Changing an antibody against thioredoxin-dependent peroxiredoxin

Target, thioredoxin-dependent peroxiredoxin: MRMLETGAQAPDFTLSDQDGNDVSLTALTGAGKTVVVYFYPKADTPGCTTQACSVRDHAEEYAAANAVVLGVSPDPVAKVKKFHAKHDMNFTLLADEDHAVSEQFGVWAEKSMYGKTYMGNLRATFIIAPTGEITHVFPKVSPKTHDDVVLTALGGTALDG

Starting antibody Fv (heavy chain HC and light chain LC, each numbered sequentially): VH: QVQLVQSGAEVKKPGASVKLSCKASGFNLNFAIISWVRQAPGQGLEWMGEINPLRGIINYAQKFQGRVTITADTSTSTAYMELSSLRSEDTAVYYCARVKITYLRVSRGILSRSFGSWGQGTLVTVSS VL: DIQMTQSPSSLSASVGDKVTITCHASQGISKALAWYQQKPGKAPKPLIYAASKLQSGVPSRFSGGGSGADYTLTISSLQPEDFATYYCQQALSLPLTFGQGTKVEIK

Folding the sequences together gives this model.
Amino acid sequence: MRMLETGAQAPDFTLSDQDGNDVSLTALTGAGKTVVVYFYPKADTPGCTTQACSVRDHAEEYAAANAVVLGVSPDPVAKVKKFHAKHDMNFTLLADEDHAVSEQFGVWAEKSMYGKTYMGNLRATFIIAPTGEITHVFPKVSPKTHDDVVLTALGGTALDG
Amino acid sequence: QVQLVQSGAEVKKPGASVKLSCKASGFNLNFAIISWVRQAPGQGLEWMGEINPLRGIINYAQKFQGRVTITADTSTSTAYMELSSLRSEDTAVYYCARVKITYLRVSRGILSRSFGSWGQGTLVTVSS
Amino acid sequence: DIQMTQSPSSLSASVGDKVTITCHASQGISKALAWYQQKPGKAPKPLIYAASKLQSGVPSRFSGGGSGADYTLTISSLQPEDFATYYCQQALSLPLTFGQGTKVEIK
């Protein structure tokens, strides 16, 4: 239940992407990539769309930082595929249908909407070095400022609007 | 808006060097990859090399290794290319271009480097 | 190094014609292919990236296709402003390499 902290080794995972291909965290870090894993509550909702479209629009900056961005939600692959295609996404979205990866990162939590409680993903972001170490944790990220915060941590300031 | 503005035309003698500039605006040069591509009169396009300022990585085409130096000054948002030991066959228009990275298959490490924005080009003429 | 060969090297066509330009890579390039348009005295203009994705602002009469080592650029209905030289580029590996170009002339 506790969110993972900086300095911890990221738990390995393999999840299906929007096209049903398996994506392994340790395959990416083992290839020398920095991995930005962001968790979001639900595909094709306003905040989640804003965040994902901003990542799409900063894809060149993440690539220049040798970073692969992975967006993780509890949606099934079919919904993730539809969201990905609808907004012409150019980065990887992963389906965590049983929320097991969200639980391993400590981002599967009780949430409240209109006075009702339910379980879901916190909007958190982790930067994972090629060594597998979590170097940065952003436990509550605003969709509008996400890329500025993450790119600053990767070694620069995002200036493109 | 993304823009690359290059320095003016140069006339050089064989054996000289030339240093061209490429001023970037509308994006953060530190988070960009800049390539240099040349085109001799009536000929096709030839990639010379690239720089990633954030990572400090520079790659040169083997043909130019030892004669080309690509640099960037992120404080002035300017990339540079210097070509030494000029010959008449180095007469060309020299372009800077911003690399566009597209992940085609992330699980297999397959990505694409195309050019999404080009400078206007700088003519370098090498003649005795 | 990956060599890129375009066909034809030049062609003449009338306004309204369908034009197809082919690009062959010396090995498979996994759709890491781009197309550029260049008019005399101008920088190349991006048309297509990732084999088939249209650059923003490019007219829909342009389309790209192919896989493996063989790719095409198609202009579905040639317009007078499409007089230009067209280049393909393999975008998979360094050194990045271009086809020799295809000059399209309007009759």

Structures and outcomes here are computed, not measured, with the effect of each change inferred from the predicted interface.

Mutant 1. How does the starting design respond to threonine in place of HC Phe27, glutamate in place of HC Arg55, arginine in place of HC Lys100 and alanine in place of HC Ser107? Prediction: It scores far below the start, which stays the incumbent, or best design so far. Originally, HC Arg55 rests against target Asn66 and HC Lys100 against target Glu60. HC Ser107 grazes target residues 21 to 23, and HC Phe27 has no lasting contact. The mutant cannot be placed reliably, and no single change can be blamed.

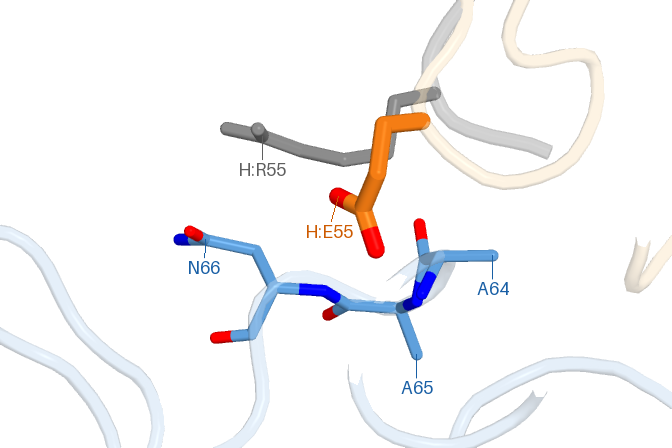
Glutamate in place of HC Arg55 near target Ala64, Ala65 and Asn66, overlaid on the incumbent's pose, with the old side chain gray, the new one orange and target residues blue. These views use one predicted model apiece and draw its polar contacts as dashes; the text counts only contacts that most of the models share.

Mutant 2. What follows from aspartate in place of HC Asn28, in CDR-H1? Prediction: Computed affinity decreases sharply, and the incumbent stands. The asparagine hydrogen-bonds to the backbone of target Thr157 and lies against Leu159, whereas the mutant's position is uncertain. Aspartate has a similar shape but is charged and cannot donate a hydrogen bond, which may suit this loop poorly.

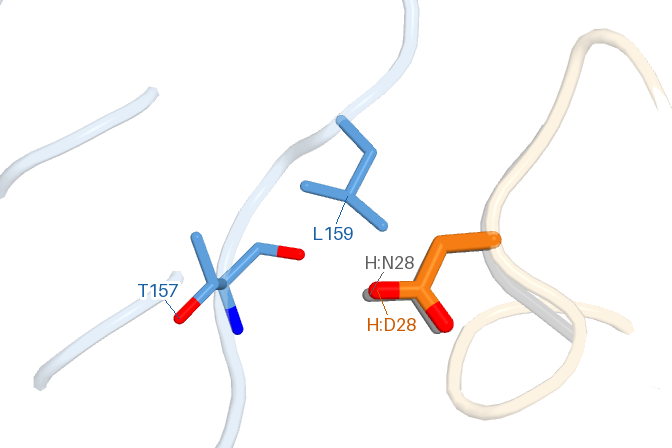
Aspartate in place of HC Asn28 near target Thr157 and Leu159, overlaid on the incumbent's pose.

Mutant 3. What does tyrosine in place of HC Asn52, in CDR-H2, do? Prediction: This is a much poorer predicted binder and is dropped. The asparagine hydrogen-bonds to the backbone of target Ala64, in a helix. With tyrosine, no dependable pose emerges. A large ring probably cannot fit where a short amide reaches the backbone.

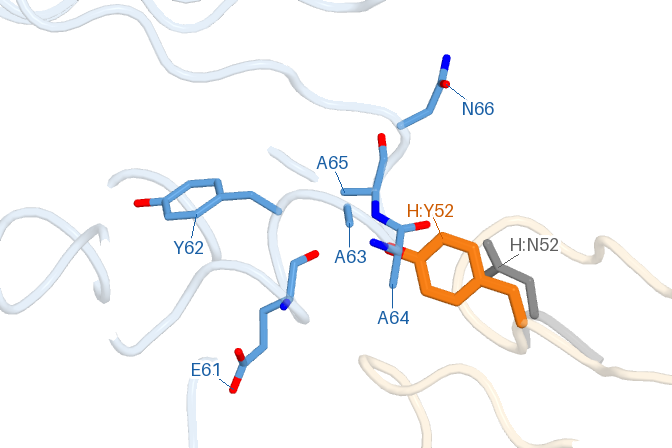
Tyrosine in place of HC Asn52 beside target Glu61 through Asn66, overlaid on the incumbent's pose.

Mutant 4. How does phenylalanine in place of HC Leu111, in CDR-H3, fare? Prediction: It scores well below the incumbent and is set aside. Leucine only brushes target Lys33, and phenylalanine keeps no consistent contact with the target. Losing so light a touch hardly explains so large a drop.

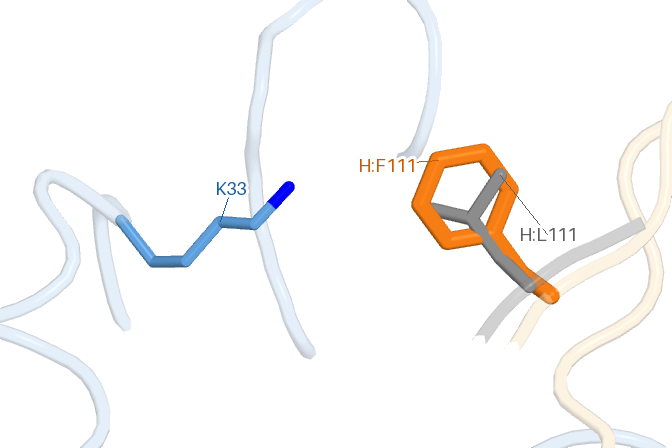
Phenylalanine in place of HC Leu111, shown with target Lys33.

Mutant 5. What is the effect of tryptophan in place of HC Phe31, in CDR-H1? Prediction: Modelled affinity decreases steeply, so the incumbent remains. Phenylalanine nestles against target Glu61, Leu151 and Gly156, while the mutant has no trustworthy pose. The larger ring may be hard to accommodate with the surrounding binder residues as they stand.

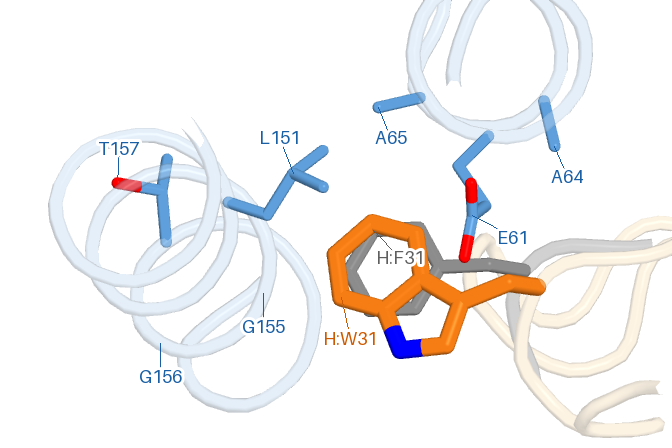
Tryptophan in place of HC Phe31 among target Glu61, Ala65, Leu151, Gly155 and Gly156.

Mutant 6. What comes of tyrosine in place of HC Phe31, serine in place of HC Leu54, glutamine in place of HC Arg55 and phenylalanine in place of HC Ser107? Prediction: The combination scores far below the incumbent and is discarded. It disturbs the HC Phe31 site, the packing of HC Leu54 against target Ala65 and Gly155, and that of HC Arg55 against target Asn66. It also adds bulk near target Val23. No reliable pose remains to show which change matters.

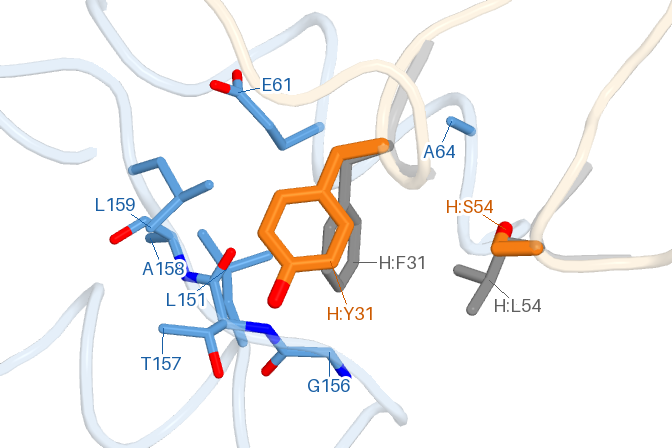
Tyrosine in place of HC Phe31 and serine in place of HC Leu54 near target Glu61, Ala64, Leu151 and Gly156, overlaid on the incumbent's pose.

Mutant 7. How do lysine in place of HC Leu54, tyrosine in place of HC Arg98, glycine in place of HC Val99 and proline in place of HC Leu111 work together? Prediction: They make a far poorer predicted binder, and none is kept. In the incumbent, HC Arg98 forms a salt bridge with target Glu60, which HC Val99 also skims. Tyrosine cannot supply that charge, and glycine and proline may reshape CDR-H3. These are only candidate causes, since the changes come together and the mutant's placement is unresolved.

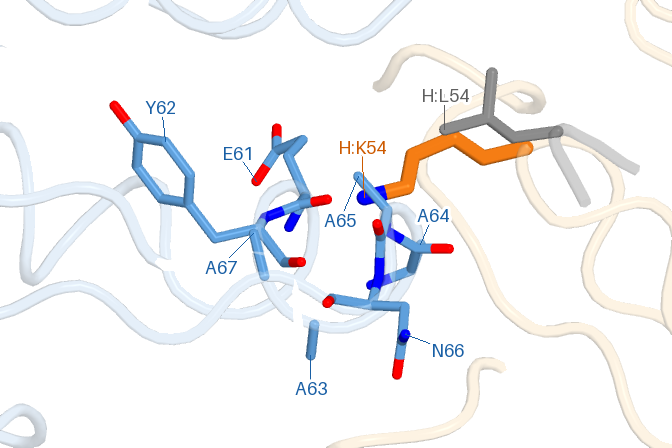
Lysine in place of HC Leu54 beside target Glu61 through Ala67, overlaid on the incumbent's pose.

Mutant 8. What happens with proline in place of HC Arg108, in CDR-H3? Prediction: The mutant scores above the incumbent and takes its place. Neither residue touches the target consistently, and HC Phe31 loses its contact with target Gly156, so the contacts do not explain the gain. Proline restricts the backbone and may steady this long loop in a useful shape.

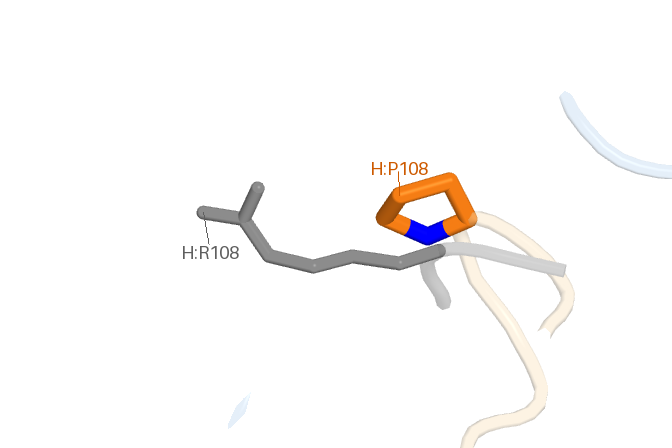
Proline in place of HC Arg108, with no target residue close enough to be drawn.

Mutant 9. What results from proline in place of HC Asn30, glycine in place of HC Phe31, threonine in place of HC Arg55 and leucine in place of HC Tyr103? Prediction: Expected affinity decreases greatly, leaving the incumbent unchanged. HC Asn30 has no regular target partner, but HC Phe31 now lies against target Glu61, Ala65, Leu151 and Gly155. HC Tyr103 hydrogen-bonds to target Lys33 and leans on Val68. Removing both rings plausibly costs packing, though the mutant has no credible pose and no change is isolated.

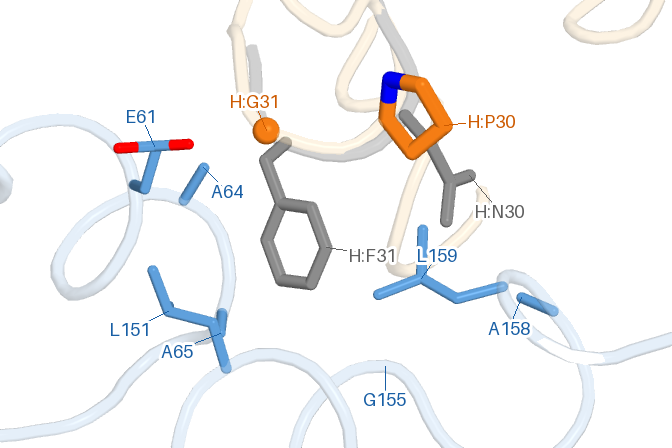
Glycine in place of HC Phe31 and proline in place of HC Asn30 near target Glu61, Ala65, Leu151 and Gly155, overlaid on the incumbent's pose.

Mutant 10. Where does asparagine in place of HC Ala32, in CDR-H1, leave the design? Prediction: It scores far below the incumbent and goes no further. Alanine just reaches target Ala64, and the mutant cannot be positioned with confidence. A larger, polar side chain may crowd the helix or disturb its own loop.

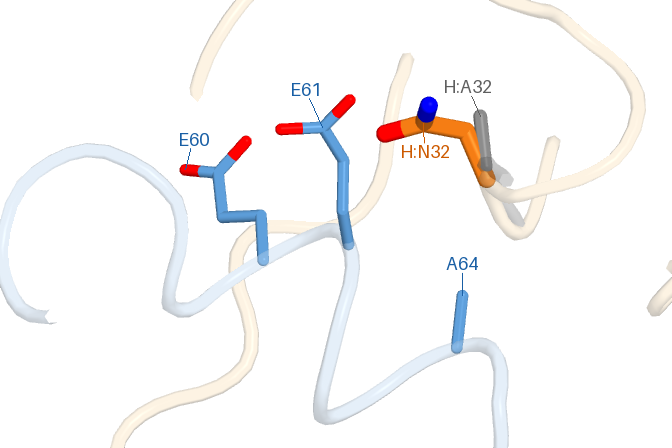
Asparagine in place of HC Ala32 near target Glu60, Glu61 and Ala64, overlaid on the incumbent's pose.

Mutant 11. What does glutamate in place of HC Leu111 bring? Prediction: This is a better predicted binder and becomes the incumbent, retaining HC Pro108. Leucine's faint contact with target Lys33 gives way to a salt bridge. HC Tyr103 loses its hydrogen bond to that lysine but gains packing against target Ala63, and HC Val106 reaches target Leu28. Given the result with phenylalanine, complementary charge seems more useful here than hydrophobic bulk.

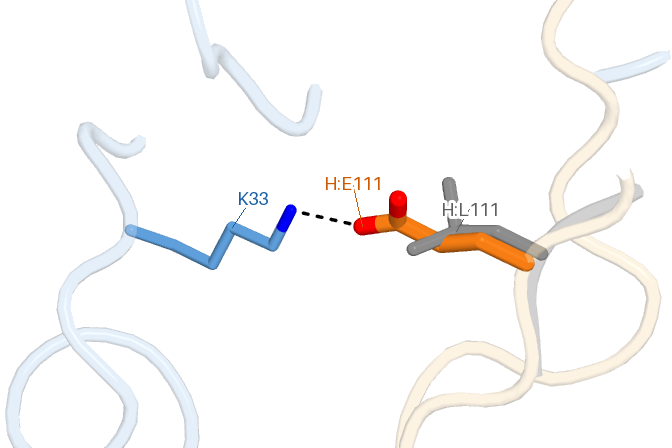
Glutamate in place of HC Leu111, shown with target Lys33.

Mutant 12. How does tyrosine in place of HC Arg55, in CDR-H2, compare? Prediction: Computed affinity decreases markedly, and arginine stays. Tyrosine keeps the contact with target Asn66, while also lying against Ala65 and hydrogen-bonding to its backbone. However, HC Leu54 loses target Gly155 and HC Val106 loses target Leu28. The local gains may come at the expense of the wider fit, or the positive charge may matter on this acidic target.

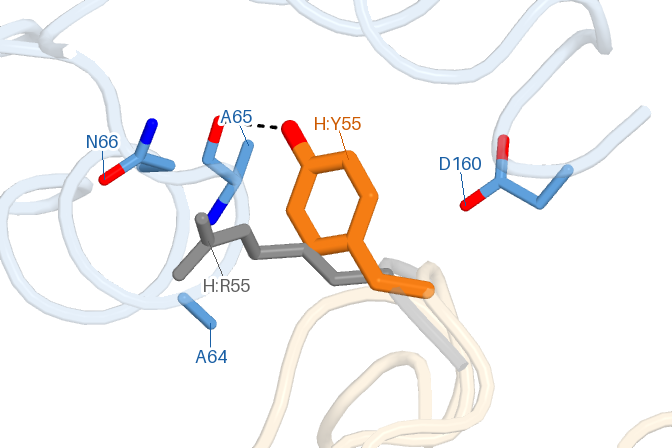
Tyrosine in place of HC Arg55 near target Ala64, Ala65, Asn66 and Asp160.

Mutant 13. What is the outcome of tryptophan in place of HC Phe31, glutamine in place of HC Leu54, threonine in place of HC Ile58 and leucine in place of HC Gly109? Prediction: Modelled affinity increases, and all four changes pass into the new incumbent. HC Trp31 keeps target Glu61, Leu151 and Gly155, trading Ala65 for Leu159. HC Gln54 sits against target Ala65 and Gly155 as leucine does, and HC position 58 stays without a lasting contact. HC Leu109 newly rests against target Lys33, and HC Val106 gains target Val23 and Thr92. Meanwhile, HC Arg98 keeps its salt bridge with target Glu60 but loses the packing, and HC Tyr103 leaves target Ala63. No single change earns the credit. Tryptophan alone scores far lower in mutant 5, so its effect apparently depends on the other changes present.

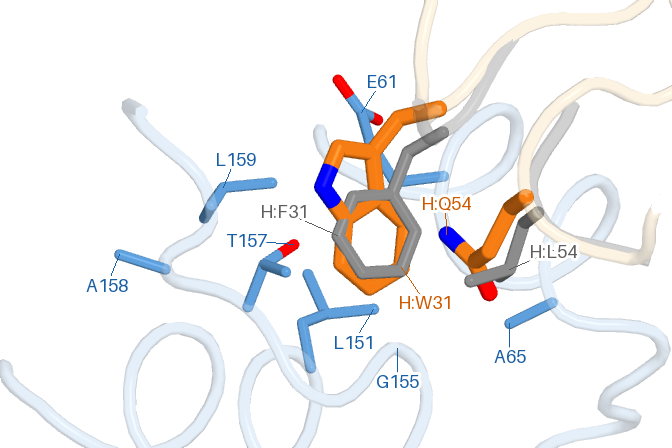
Tryptophan in place of HC Phe31 and glutamine in place of HC Leu54 among target Glu61, Ala65, Leu151, Gly155 and Leu159.

Mutant 14. What happens with aspartate in place of HC Tyr103, tryptophan in place of HC Val106, histidine in place of HC Ser107 and tryptophan in place of HC Leu109? Prediction: The incumbent scores far above this mutant and is retained. HC Tyr103 lies against target Lys33 and Val68 and hydrogen-bonds to the Ala67 backbone. HC Val106 fits among target Val23, Leu28, Val68 and Thr92, with HC Ser107 against Val23 and HC Leu109 against Lys33. The mutant has no convincing pose. Added bulk and a charge beside this largely nonpolar patch are possible causes that cannot be separated.

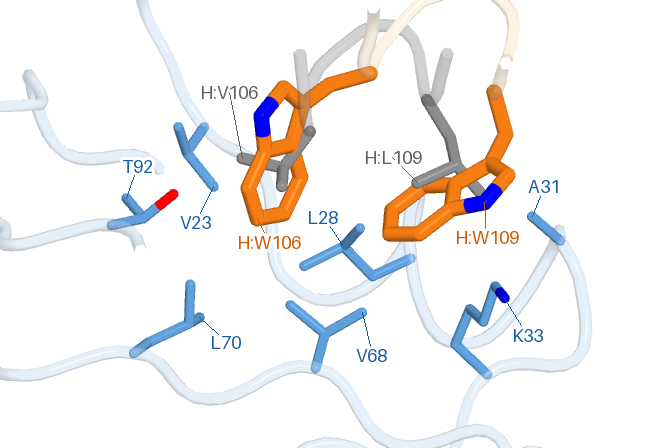
Tryptophan in place of both HC Val106 and HC Leu109 near target Val23, Leu28, Lys33, Val68 and Thr92.

The best design overall is mutant 13, a far better predicted binder than the start, with a confidently modelled interface. It carries HC Trp31, Gln54, Thr58, Pro108, Leu109 and Glu111, and its LC is unchanged.

Its sequence: VH: QVQLVQSGAEVKKPGASVKLSCKASGFNLNWAIISWVRQAPGQGLEWMGEINPQRGITNYAQKFQGRVTITADTSTSTAYMELSSLRSEDTAVYYCARVKITYLRVSPLIESRSFGSWGQGTLVTVSS VL: DIQMTQSPSSLSASVGDKVTITCHASQGISKALAWYQQKPGKAPKPLIYAASKLQSGVPSRFSGGGSGADYTLTISSLQPEDFATYYCQQALSLPLTFGQGTKVEIK

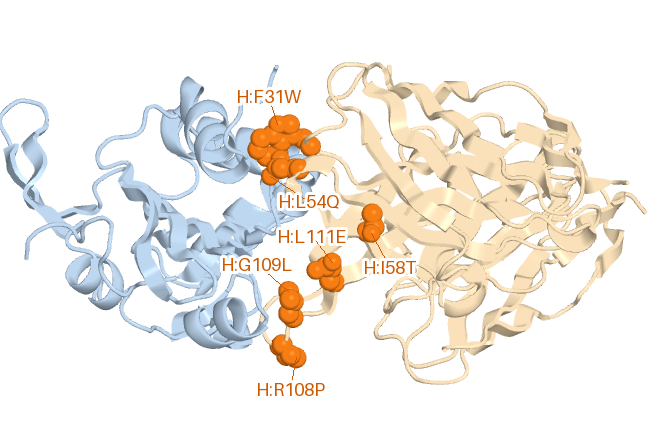
The whole final complex, with the target pale blue, the binder pale orange and side chains that differ from the start as orange spheres.

On this target, the predictions favor an interface carried by the HC loops. They favor an aromatic ring at HC 31 against target Glu61, Leu151 and Gly155, and short neutral amides at HC Asn28 and Asn52 for hydrogen bonds to the backbones of target Leu159 and Ala64. Glutamate at HC 111 to pair with target Lys33 and proline at HC 108 each help as single changes.

The best model also pairs HC Arg98 with target Glu60, and sets HC Gln54 against target Ala65, HC Arg55 against Asn66 and HC Ile101 against Ala63. HC Tyr103 and Val106 cover the nonpolar patch around target Val68, with HC Leu109 alongside Lys33. Apart from HC Arg55, these residues are not tested singly.

The predictions argue against aspartate at HC 28, asparagine at HC 32, tyrosine at HC 52 or 55, and phenylalanine at HC 111. They support tryptophan at HC 31 only alongside the other changes in the best design.